# A nanobody against a Flavobacteriaceae methyltransferase family protein

The target is a methyltransferase family protein from Flavobacteriaceae.

Target sequence: MTDFSKRSRQAEAMDDPGLGVQELDRVFKDLNRTNVLLAGQRITLSAVSKLLKPGYEVKYHIADMGCGDGDMLRRLAKHCRKRGIGVTLTGIDNSDAALEIARRKSKTYPEITFFKGDLLQLETFSCDILLCTLTLHHFPDDKISRILDNFSRSARQAIIIQELQRNRVAYYLFKLFSLIFIKTKIAKEDGLISIRSGFREKELEHFADQLSEWQHTIRWQWLFRYLWVIQAKAPRIYD

Starting nanobody, numbered sequentially along the chain: DVQLQASGGGSVQAGGSLRLSCVASQNGVLKDYSGWYRQVPGSQRERVALILSRQIDYAGSVEGRFTISRDNAKNSIYLQMNNLKPEDSAVYYCRAWYRGDYWGQGTQVTVSS

All structures and binding changes here are computed, not measured.

## Loops facing target Lys59 and Glu123

Is the nanobody mutant Tyr33→Arg/Ser53→Phe/Asp101→Val worse at binding than the starting design, our first reference?

Prediction: Yes, much worse. In the reference, Tyr33 lies against target His61 and Thr88, Ser53 hydrogen-bonds to target Glu123, and Asp101 forms a salt bridge with target Lys59. The mutant cannot be placed reliably, so its contacts are unknown.

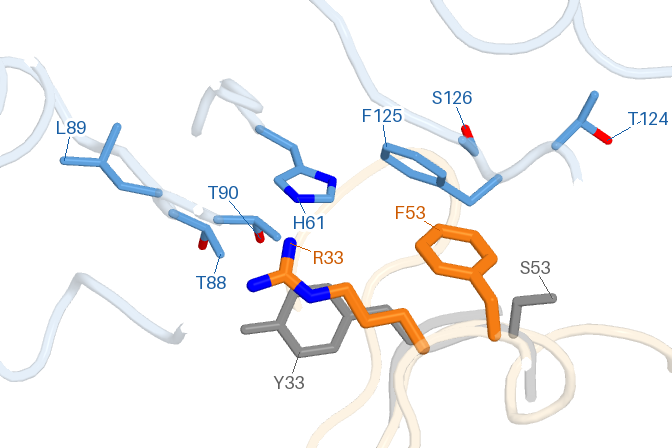
Tyr33→Arg/Ser53→Phe overlaid on the reference pose near target His61, Thr88 and Phe125, with old side chains gray, new ones orange and target residues blue. These views use one predicted model apiece and draw its polar contacts as dashes; a bond that most other predictions lack is treated as absent in the text.

Which direction does binding move with Arg54→Gln/Asp101→Asn?

Prediction: Downward. Gln54 hydrogen-bonds to target Glu123 where arginine made a salt bridge, and Asn101 only grazes target Lys59. Both replacements are polar but neutral, suggesting that charge matters at one or both sites.

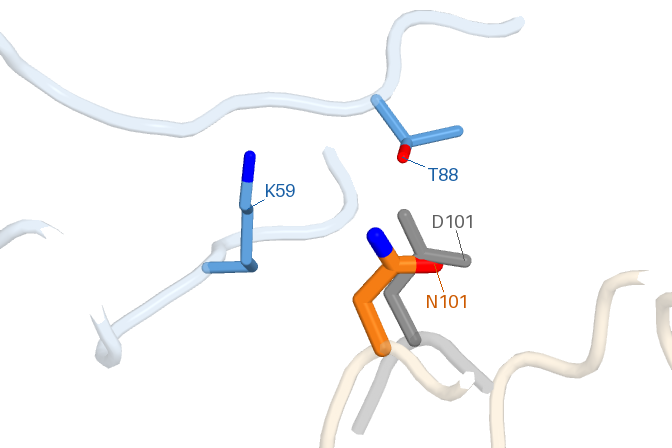
Asp101→Asn beside target Lys59 and Thr88.

## The surface around target Phe115

True or false: Tyr33→Phe/Gln55→Leu would boost affinity.

Prediction: True, affinity rises sharply, and this mutant becomes the reference. The ring at 33 keeps target Thr88 and trades His61 for Phe115. Where Gln55 met only target Phe115, Leu55 also reaches Ile92, Lys116, Gly117 and Leu122. Covering this largely hydrophobic patch plausibly outweighs Ser53's lost hydrogen bond, though neither mutation is tested alone.

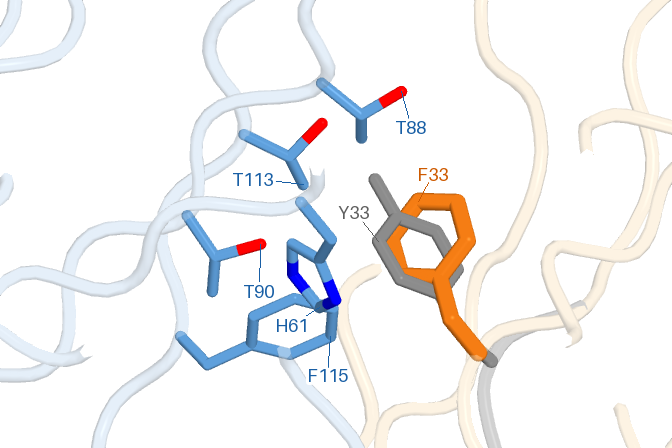
Tyr33→Phe among target His61, Thr88 and Phe115.

Does Leu50→Arg/Arg54→His bind worse than the reference?

Prediction: Yes, far worse. No dependable complex emerges. Arginine probably suits Leu50's place against target Thr113 and Phe115 poorly, while the shorter, mostly neutral histidine is unlikely to preserve the salt bridge to target Glu123.

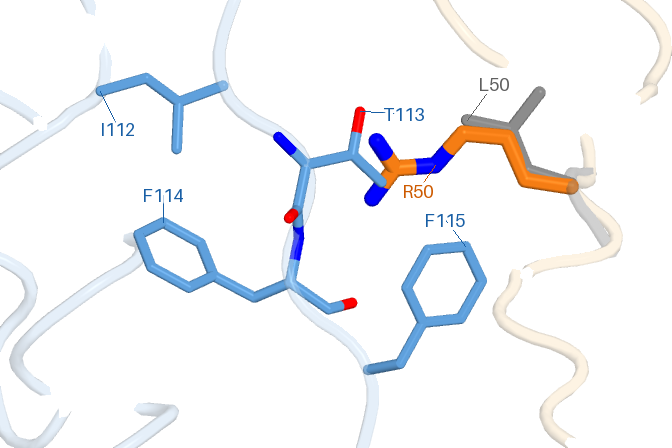
Leu50→Arg overlaid on the reference pose beside target Thr113 and Phe115.

Which way does binding go with Asp32→Glu/Leu50→Ser/Leu52→Ile?

Prediction: Steeply downward. Each position gives up a target partner: Glu32 loses Phe125, Ser50 loses Thr113, and Ile52 loses Ile92. Thinner packing around the target's aromatic rings is a likely cause.

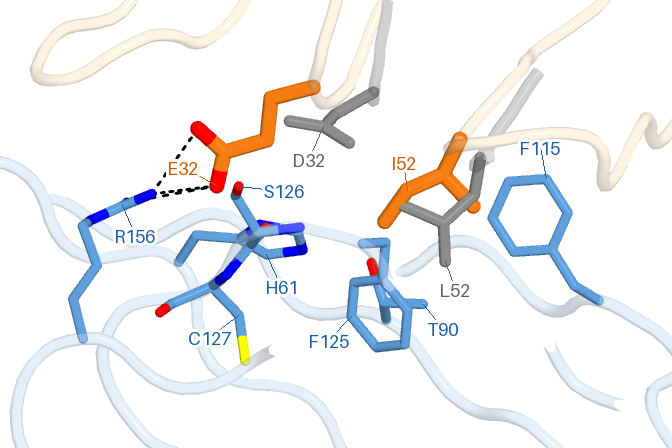
Asp32→Glu/Leu52→Ile near target Phe115, Phe125 and Ser126.

True or false: Phe33→Ser/Leu50→Tyr/Tyr98→Asn would strengthen binding.

Prediction: False; it weakens greatly. The binding arrangement is uncertain, but serine removes a ring that met target Thr88 and Phe115, and tyrosine may crowd Leu50's site. Tyr98 has no consistent target contact to lose.

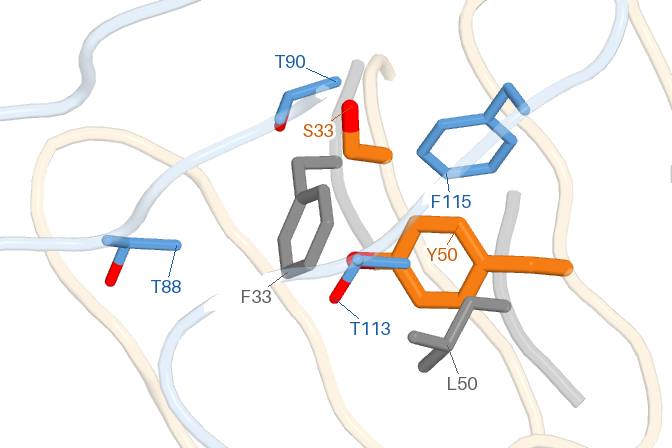
Phe33→Ser/Leu50→Tyr near target Thr88, Thr113 and Phe115.

## CDR3 and target Lys59 to His61

Is Phe33→Tyr/Trp97→Phe a poorer binder than the reference?

Prediction: No, it is better, and it becomes the reference, retaining Leu55. Trp97 lay against target His61 and Ser126 through Asp128; the smaller Phe97 meets target Lys59, Tyr60, His61 and Thr88. Tyr33 returns from target Phe115 to His61. The two rings may fit these strands better as a pair.

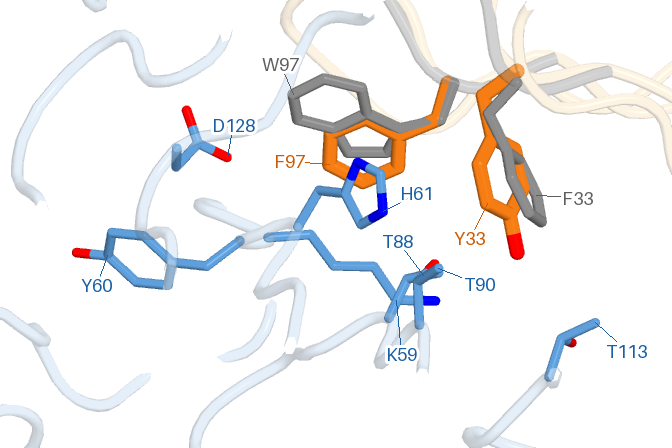
Phe33→Tyr/Trp97→Phe beside target Lys59, Tyr60, His61 and Thr88.

Which direction does binding take with Leu50→Trp/Asp101→Tyr?

Prediction: Sharply downward. The mutant has no trustworthy placement. Tryptophan may be too bulky against target Thr113 and Phe115, and tyrosine lacks the charge that paired Asp101 with target Lys59.

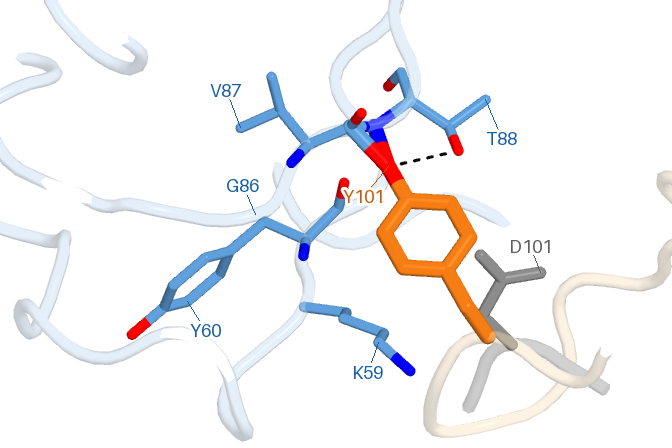
Asp101→Tyr near target Lys59, Tyr60 and Thr88.

## Along CDR2

True or false: Asp32→Tyr/Leu55→Tyr/Asp57→Ser would raise affinity.

Prediction: False; affinity falls a long way. Both tyrosines keep their predecessors' packing partners, and Tyr55 and Ser57 add hydrogen bonds to the target backbone at Glu123 and Phe114, respectively. However, Asp57's salt bridge to target Arg103 disappears, as does Asp32's bond to the backbone of target Ser126. The new bonds apparently do not compensate.

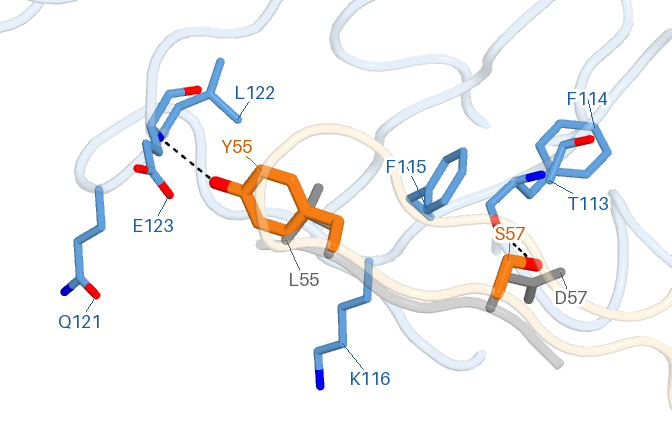
Leu55→Tyr/Asp57→Ser beside target Phe114, Phe115, Leu122 and Glu123.

Is Leu52→Pro/Asp57→Glu worse at binding than the reference?

Prediction: Yes, by a wide margin. With no reliable structure, the reasons are tentative. Proline may distort the backbone where Leu52 meets target Phe115 and Phe125, and glutamate may hold its charge at an awkward distance from target Arg103.

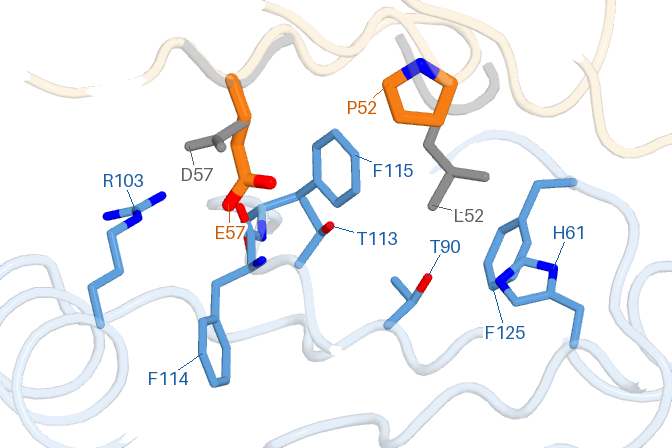
Leu52→Pro/Asp57→Glu overlaid on the reference pose near target Arg103, Phe115 and Phe125.

Where does binding move with Ser53→Phe/Ile56→Lys?

Prediction: Far downward. Ser53's hydrogen bond to the backbone of target Thr124 gives way to a nonpolar ring against target Glu123, probably a poor exchange. Position 56 only brushes target Phe115 either way, so contacts say little about its role.

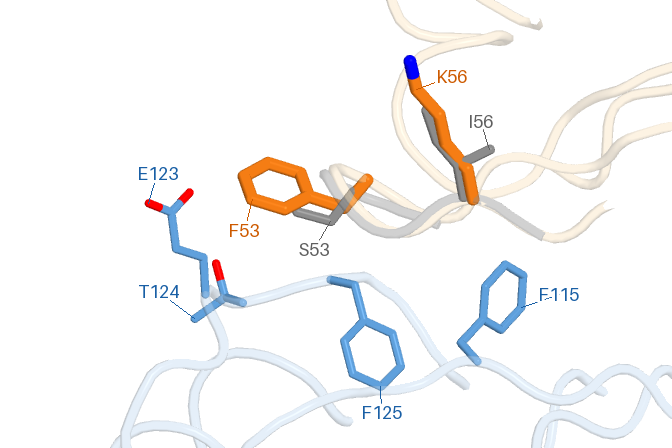
Ser53→Phe/Ile56→Lys near target Phe115, Glu123 and Thr124.

## CDR1 and the neighboring loops

True or false: Tyr33→Phe/Ser34→Met/Tyr98→Arg would boost affinity.

Prediction: True, affinity goes up, and all three mutations enter the reference. Phe33 shifts from target His61 and Thr88 to Thr90, Thr113 and Phe115. Met34 makes no lasting target contact, and Arg98 merely skims target Tyr238. Binder Asp32 gives up its packing against target Phe125 and Ser126, while binder Lys31 now meets Phe125 and hydrogen-bonds to target Thr124 and, backbone to backbone, Ser126. The gain may reflect CDR1 settling differently, but no single mutation can be credited.

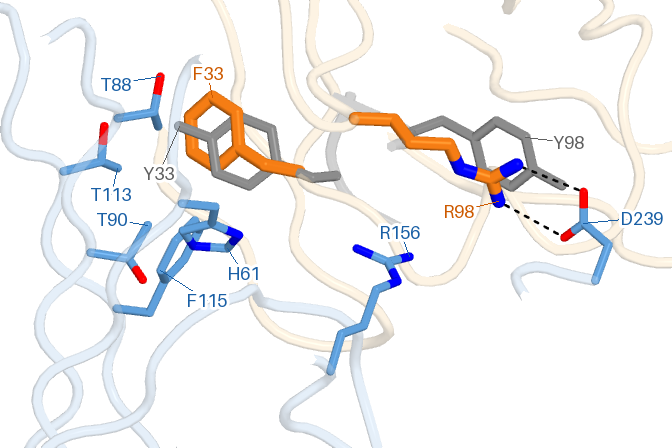
Tyr33→Phe/Tyr98→Arg with target Thr90, Thr113, Phe115 and Asp239.

Does Leu50→Val/Leu52→Gln bind less well than the reference?

Prediction: Yes, much less well. Val50 keeps leucine's partners, while Gln52 loses target His61 and bonds to the backbone of target Ser126. Binder Lys31 loses its new contacts. That loss, and a polar amide against target Phe115 and Phe125, may explain the drop.

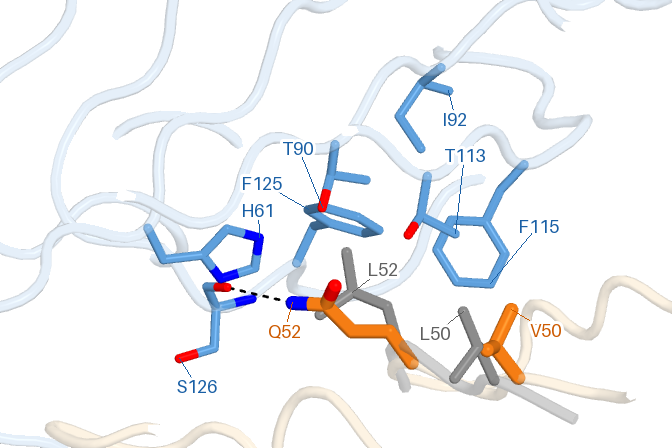
Leu50→Val/Leu52→Gln beside target Thr113, Phe115, Phe125 and Ser126.

Which direction does binding move with Phe33→Leu/Phe97→Leu?

Prediction: Downward. Leu33 keeps target Phe115 but loses Thr90 and Thr113, and Leu97 loses target Tyr60. Leucine is hydrophobic too, but seems to cover these strands less well than a flat ring.

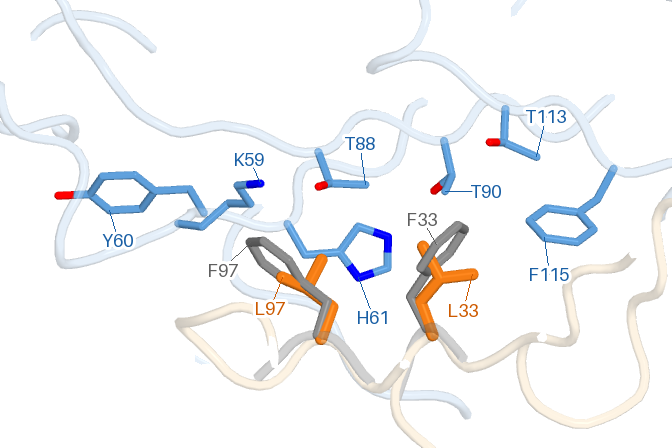
Phe33→Leu/Phe97→Leu among target Tyr60, His61, Thr90 and Phe115.

## What this target wants from a binder

The best design carries Tyr33→Phe/Ser34→Met/Gln55→Leu/Trp97→Phe/Tyr98→Arg. Its interface is confidently modelled, and it is predicted to bind far better than the starting nanobody.

Final sequence: DVQLQASGGGSVQAGGSLRLSCVASQNGVLKDFMGWYRQVPGSQRERVALILSRLIDYAGSVEGRFTISRDNAKNSIYLQMNNLKPEDSAVYYCRAFRRGDYWGQGTQVTVSS

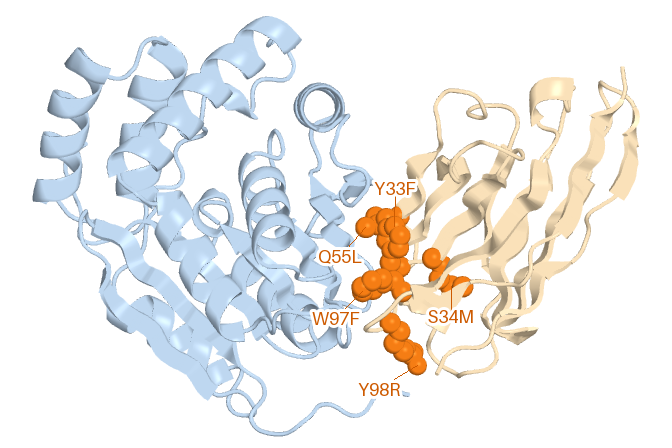
The final complex, with the target pale blue, the binder pale orange and side chains that differ from the start as orange spheres.

The predictions favor a hydrophobic center, with binder Leu50, Leu52 and Leu55 around target Phe115 and reaching its neighbors Ile92, Leu122 and Phe125. Beside these they favor aromatic rings: Phe or Tyr at binder position 33, and Phe at 97 against target Lys59 through His61.

At the rim they favor complementary charges, pairing binder Arg54, Asp57, Asp101 and Asp32 with target Glu123, Arg103, Lys59 and Arg156, respectively. Binder Lys31 and the small Ser53 supply hydrogen bonds to the target loop from Glu123 to Ser126.

The changes to avoid are replacing Leu50 or Leu52, removing the rings at 33 and 97, putting phenylalanine at 53, and neutralizing the salt bridges. Because every mutant combines mutations, these preferences are inferred from the overall pattern.